Engineer: The target is a Caulobacter DUF2799 domain-containing protein: MRRLLIVPALLLLGSCATLDKNECLAGDWQGIGLRDGAAGAPMSRVDDHAKACAPHGVTPDVTAWKRGREQGLLDYCQPQRGFRVGAAGSSYAGVCPADLEPDFLAGYSDGKLIYSAKQDVDRASSDASNAYYEAERLEKEMRQQEARLADPKLTAQERESIRAGLKRLRNDRERALDAMERAKRDESRAQRDLDDLQARFTAIYGDV

The starting design is a 70-residue minibinder: SDMVRFLREAMRGQGERFEERRRSLLARIAASSDGDERERLRERLRRTTRRFKQLMRRIASAIRRAARAS

Here is the predicted structure of the unmutated complex.
Amino acid sequence: MRRLLIVPALLLLGSCATLDKNECLAGDWQGIGLRDGAAGAPMSRVDDHAKACAPHGVTPDVTAWKRGREQGLLDYCQPQRGFRVGAAGSSYAGVCPADLEPDFLAGYSDGKLIYSAKQDVDRASSDASNAYYEAERLEKEMRQQEARLADPKLTAQERESIRAGLKRLRNDRERALDAMERAKRDESRAQRDLDDLQARFTAIYGDV
Amino acid sequence: SDMVRFLREAMRGQGERFEERRRSLLARIAASSDGDERERLRERLRRTTRRFKQLMRRIASAIRRAARAS
Repeated sequence: MRRLLIVPALLLLGSCATLDKNECLAGDWQGIGLRDGAAGAPMSRVDDHAKACAPHGVTPDVTAWKRGREQGLLDYCQPQRGFRVGAAGSSYAGVCPADLEPDFLAGYSDGKLIYSAKQDVDRASSDASNAYYEAERLEKEMRQQEARLADPKLTAQERESIRAGLKRLRNDRERALDAMERAKRDESRAQRDLDDLQARFTAIYGDV
Repeated sequence: SDMVRFLREAMRGQGERFEERRRSLLARIAASSDGDERERLRERLRRTTRRFKQLMRRIASAIRRAARAS
């Protein structure tokens, strides 16, 4: 088997900066805050900016940045954004003001139902695949043991042992096939549940 | 239909949450002695009200479509 060697990128040091030199020197801290708030960034984001700008001799204007962030949170703290964050399975960092947080959380709760339904589909699909491959493994082993019965040098005791093993393999394979069919039914049911949730939430949030 | 029932319940729930937000913002406006803060809170109330009306129109339209399909 050829293994694909993944060469790790050695550009991590350059990709850690949140702002480039021109952004640091321009000093539009309220504008940077607006962008961060609209993305739901926590208060700690300004510390990342301080690290990015320190090599250029620039310290963030934290007051201006906080003012911008508060304005940006008005865009973030909406039901539609909560829905998208929840549906992606992303965590909510508790950034919304108390008067806006119920709106975000209502959408976030609905989005988590989508995420959970997607996980149910994936789990059932994985269970079906695992059961299929187990049944194939058992079938291969049964063929190997059946071929051993053709050996004229086997003792009666050895033949009985192989036949007893074959009985166990047949029972195990039947259980694996039953598990596969159950998982396929579960997957179909989970997919219908997901489709129904998506149809319902499209009417409310417009984009699923 | 199940879709119409679901959407009517969603409209009710959204209305209850909006009234709670409106009440909270009005109380904060009444309690504030800072003119700039009051104006920021009034703008937040206007924005929230506009977004709520848009959402209600979208759900009402979806209810009409679902009712015709049933």

Where does it sit?

Analyst: Its two helices cover a hydrophobic patch around target Phe201, Ala203 and Ile204, and an acidic stretch including Asp75, Asp99 and Asp103. All structures and binding outcomes here are computed predictions, not measurements. Each step changes the parent, the best design so far.

Engineer: Binder Thr48, on helix 2, grazes target Leu100. Can Thr48Ser be regarded as beneficial?

Analyst: Yes, it is predicted to help, and it joins the parent. Serine makes no lasting target contact, so the contacts don't explain the gain.

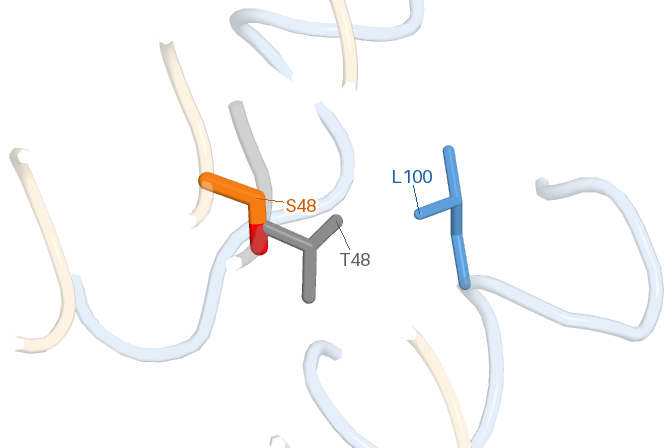
Thr48Ser beside target Leu100, with the old side chain gray, the new one orange and the target blue. In every panel, a dashed line is a polar contact in that particular model; the description keeps to bonds found in a majority of the models.

Engineer: Binder Arg51, on helix 2, pairs with target Asp75 and hydrogen-bonds to Gln78 and the Leu74 backbone. Suppose Arg51Thr is introduced. What happens?

Analyst: Binding likely improves, and the change is kept. Threonine only rests against Gln78, while binder Arg21 reaches target Leu100 and binder Arg58 loses its hydrogen bond to the target's Ile204 backbone. A shorter side chain may let the helices settle better.

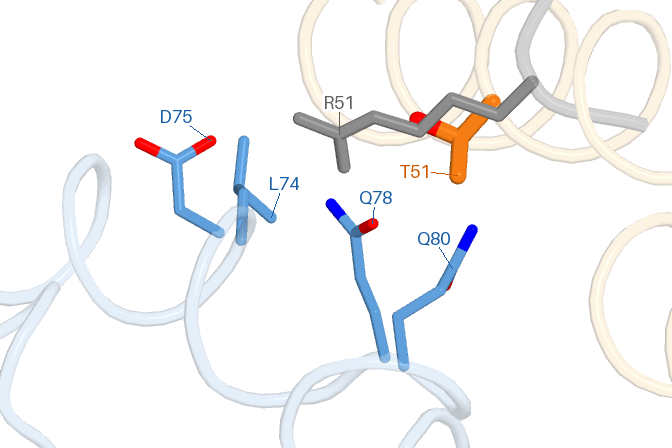
Arg51Thr with target Leu74, Asp75, Gln78 and Gln80.

Engineer: Binder Arg47, a turn away, lies against target Leu74 and forms a salt bridge with Asp75. Is Arg47Asn likely to strengthen binding?

Analyst: No, it is probably neutral, so the parent stands. Asparagine still touches Leu74 and hydrogen-bonds to its backbone, perhaps offsetting the lost bridge.

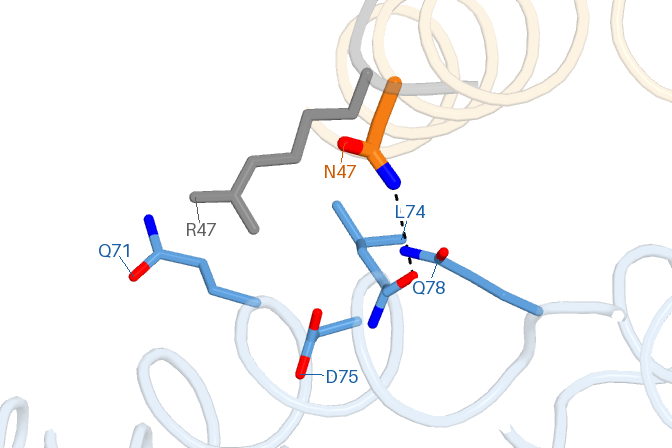
Arg47Asn with target Gln71, Leu74, Asp75 and Gln78.

Engineer: Does Arg47Met, replacing that same partner of Leu74 and Asp75, make it bind better?

Analyst: No, predicted binding stays about the same. Methionine keeps only the Leu74 contact, and binder Thr51 gains a hydrogen bond to target Gln78, possibly an even trade.

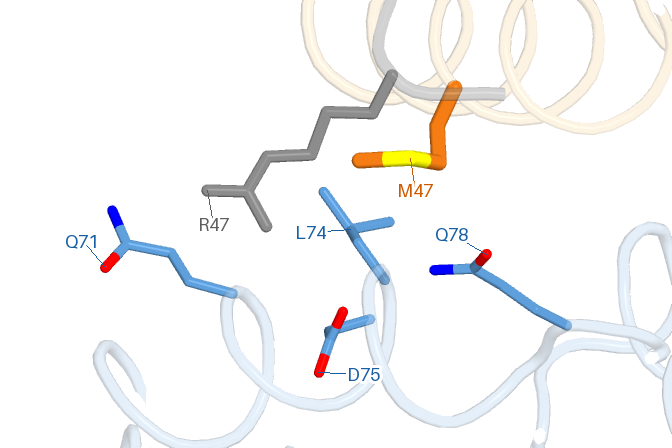
Arg47Met with target Gln71, Leu74, Asp75 and Gln78.

Engineer: Binder Arg28, on helix 1, forms a salt bridge with target Asp99. Tell me whether Arg28Ile binds better or worse than the parent.

Analyst: Neither; modelled binding looks about equal, and arginine stays. The binder sits differently, with isoleucine against target Ile204, perhaps drawn to the hydrophobic patch.

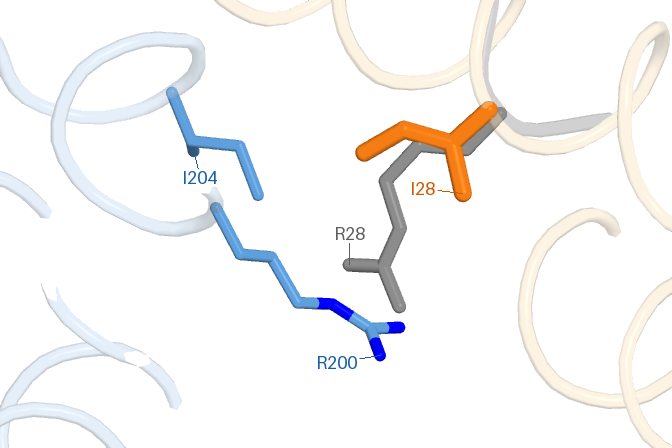
Arg28Ile with target Arg200 and Ile204, the old binder laid onto the new pose.

Engineer: Back to binder Arg47, against target Leu74 and Asp75. Can Arg47Gln be considered beneficial?

Analyst: No, it is predicted to be inconsequential, so Arg47 remains. Glutamine holds Leu74, and binder Thr51 again hydrogen-bonds to target Gln78. Across these replacements, the Asp75 bridge appears dispensable.

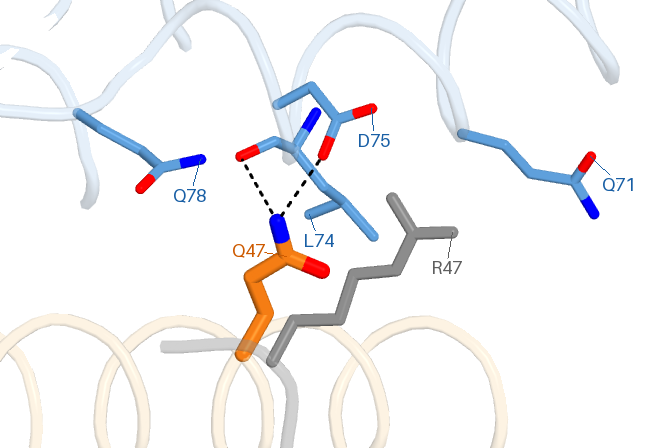
Arg47Gln with target Gln71, Leu74, Asp75 and Gln78.

Engineer: Binder Arg17, on helix 1, leans on target Ala106. What would happen with Arg17Lys?

Analyst: Binding would probably weaken sharply, so the change is dropped. Lysine only brushes target Pro102, Asp103 and Ala106, and binder Thr51 and Arg58 lose touch with target Gln78 and Gly206, respectively. The charge is unchanged, which suggests that arginine's reach or flat guanidinium group matters.

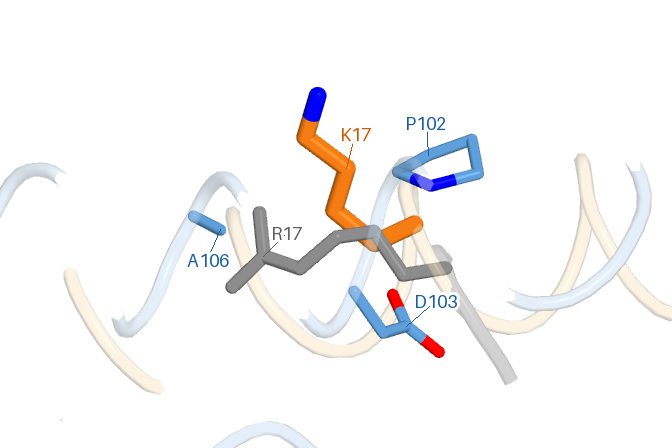
Arg17Lys with target Pro102, Asp103 and Ala106.

Engineer: Binder Arg58, on helix 2, rests against target Tyr205 and Gly206. Is Arg58Tyr likely to strengthen binding?

Analyst: No, it probably weakens it greatly, and the parent stands. The binder cannot be placed reliably, so there are no contacts to interpret. A rigid ring may fit this end of the target helix less well than flexible, charged arginine.

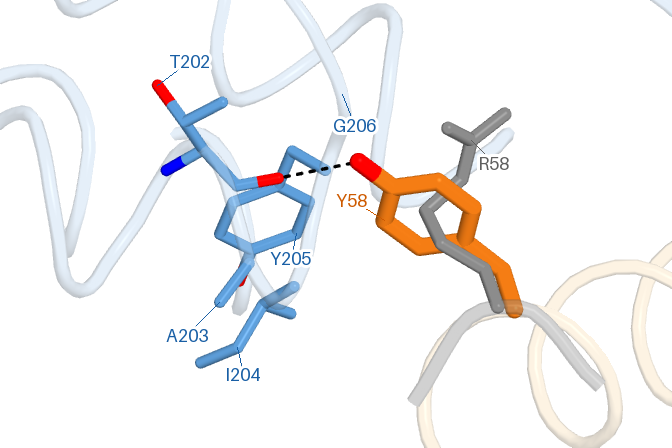
Arg58Tyr with target Thr202, Ala203, Ile204, Tyr205 and Gly206.

Engineer: Binder Gln14, on helix 1, skims target Pro79 and Tyr205. Does Gln14Tyr make it bind better?

Analyst: Yes, predicted binding goes up greatly, making this the new parent. Tyrosine nestles among target Pro79, Asp103, Ala106 and Tyr205, and hydrogen-bonds to Tyr205. Its ring probably fills space that glutamine leaves open. Binder Arg17 now meets target Pro102 and forms a salt bridge with Asp103, and binder Leu7 reaches target Ile204, though binder Arg21 and Arg58 let go of target Leu100 and Gly206.

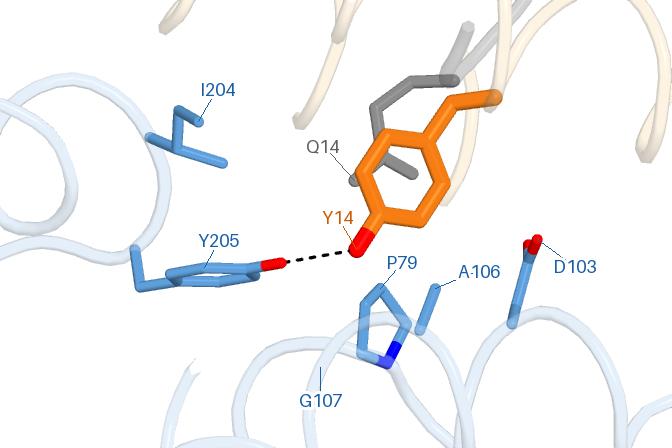
Gln14Tyr with target Pro79, Asp103, Ala106, Gly107, Ile204 and Tyr205.

Engineer: Binder Ser33, in the loop, has no stable target contact. Does Ser33Gly leave binding better or worse?

Analyst: Neither; it is computed to be about equal, so serine stays. Glycine doesn't engage the target either. Binder Leu55 and Arg58 pick up target Ile204 and Ala203, respectively, without evident benefit.

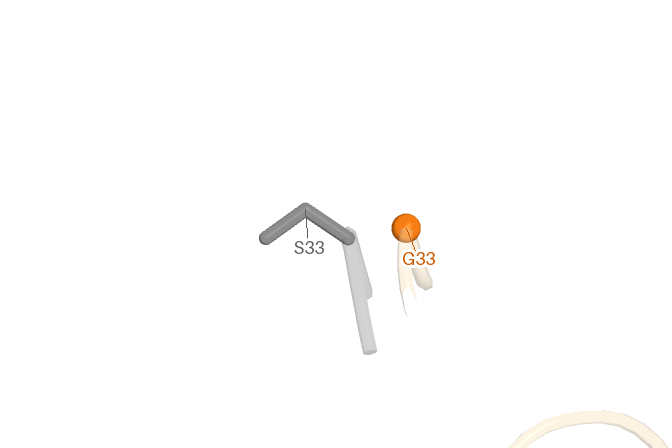
Ser33Gly, with no target residue close enough to draw.

Engineer: Binder Arg65, late in helix 2, has no regular partner on the target. Can Arg65Ala be regarded as beneficial?

Analyst: No, it is expected to be inconsequential and isn't kept. Alanine also lacks a partner, so trimming here presumably costs the interface nothing.

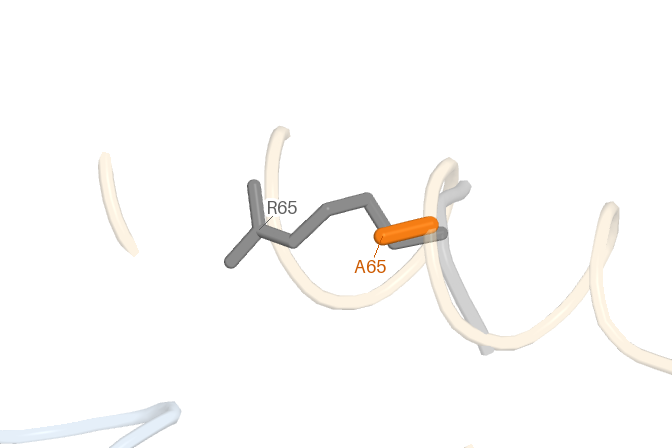
Arg65Ala, with no target residue in drawing range.

Engineer: Binder Glu43, on helix 2, also lacks a lasting target contact. Suppose Glu43Asp goes in. What happens?

Analyst: Probably little change at all, so glutamate stays. Aspartate keeps the charge and remains unengaged, which likely explains it.

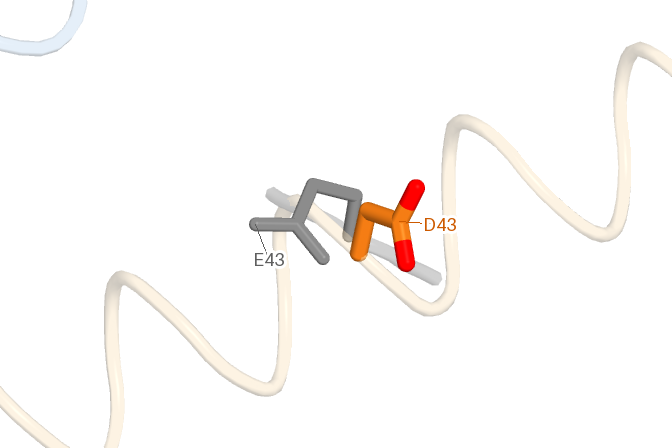
Glu43Asp, with no target residue near enough to show.

Engineer: Binder Lys53, on the same helix, holds nothing on the target. Is Lys53Leu likely to strengthen binding?

Analyst: No, it is probably neutral, and lysine stays. Leucine apparently finds no target surface to bury itself against.

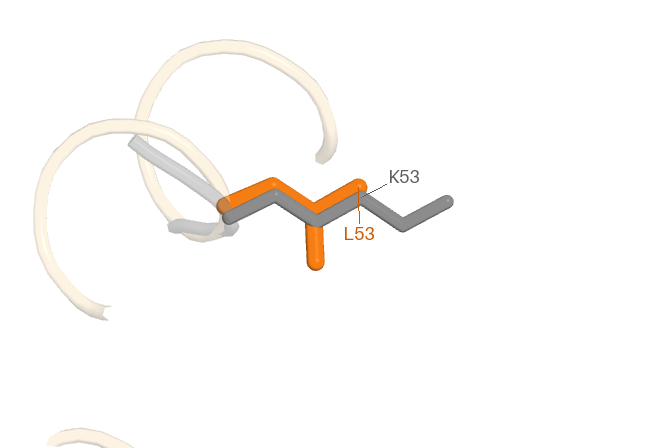
Lys53Leu, with no target residue close enough to appear.

Engineer: Binder Leu7, on helix 1, presses against target Ala203 and Ile204. Does Leu7Gln make it bind better?

Analyst: No, it is predicted to bind worse, so leucine stays. Glutamine only grazes Ala203, although binder Arg58 regains its hydrogen bond to the target's Ile204 backbone. A polar amide probably suits this greasy patch poorly.

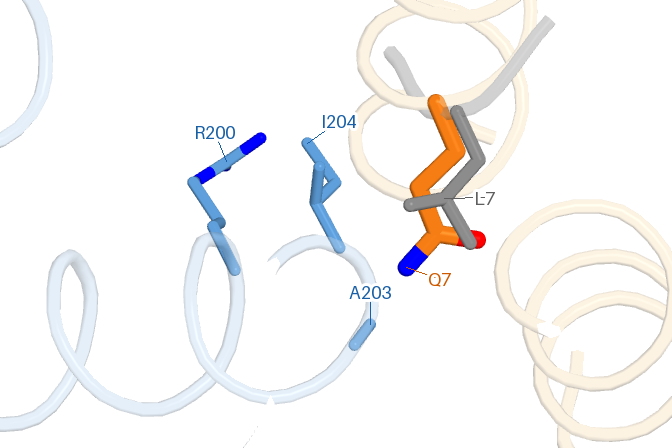
Leu7Gln with target Arg200, Ala203 and Ile204.

Engineer: Binder Arg40, early in helix 2, makes no persistent target contact. Tell me whether Arg40Tyr is better or worse than the parent.

Analyst: Neither; predicted binding looks about equal, and it isn't kept. Tyrosine touches target Gln71, while binder Thr51, Leu55 and Arg58 reach target Pro79, Ile204 and Ala203, respectively. These additions may be too superficial to matter.

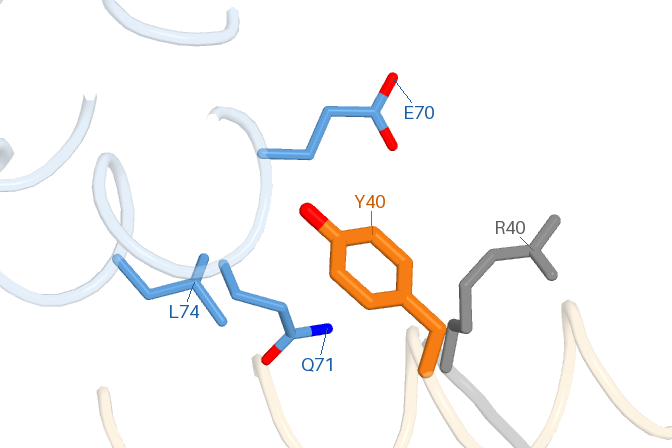
Arg40Tyr with target Glu70, Gln71 and Leu74.

Engineer: Which design comes out best?

Analyst: Gln14Tyr/Thr48Ser/Arg51Thr, with a confidently modelled interface and far better predicted binding than the start: SDMVRFLREAMRGYGERFEERRRSLLARIAASSDGDERERLRERLRRSTRTFKQLMRRIASAIRRAARAS

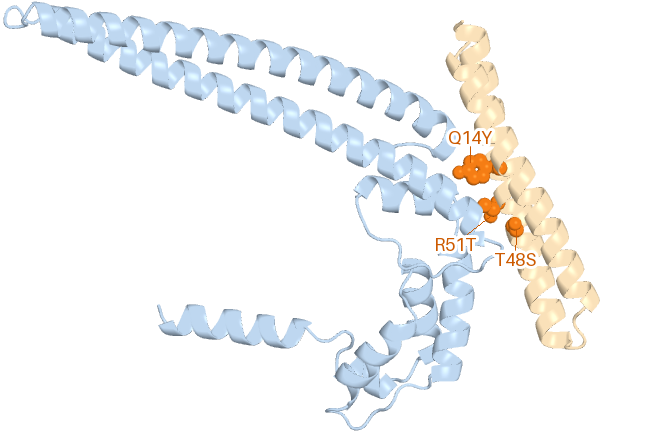
The final complex, target pale blue and binder pale orange, with Gln14Tyr/Thr48Ser/Arg51Thr as orange spheres.

Engineer: What does this target want from a binder?

Analyst: The predictions favor tyrosine at binder position 14, against target Pro79 and Tyr205, and hydrophobic leucine at 7, over target Ala203 and Ile204. Binder Met3, Phe6, Ala10, Ile59 and Ala62 also cover that patch, though no step tests them.

They favor arginine at binder position 17, beside target Asp103, and at 58, beside target Tyr205. Binder Arg21 and Arg44, also untested, add salt bridges to the acidic stretch. Yet a salt bridge isn't always worth keeping: position 47 tolerates uncharged residues that still touch target Leu74, and threonine beats arginine at 51. Smaller is also favored at 48, as serine.

They argue against lysine at 17, tyrosine at 58 and glutamine at 7, and show little gain from the changes outside the interface.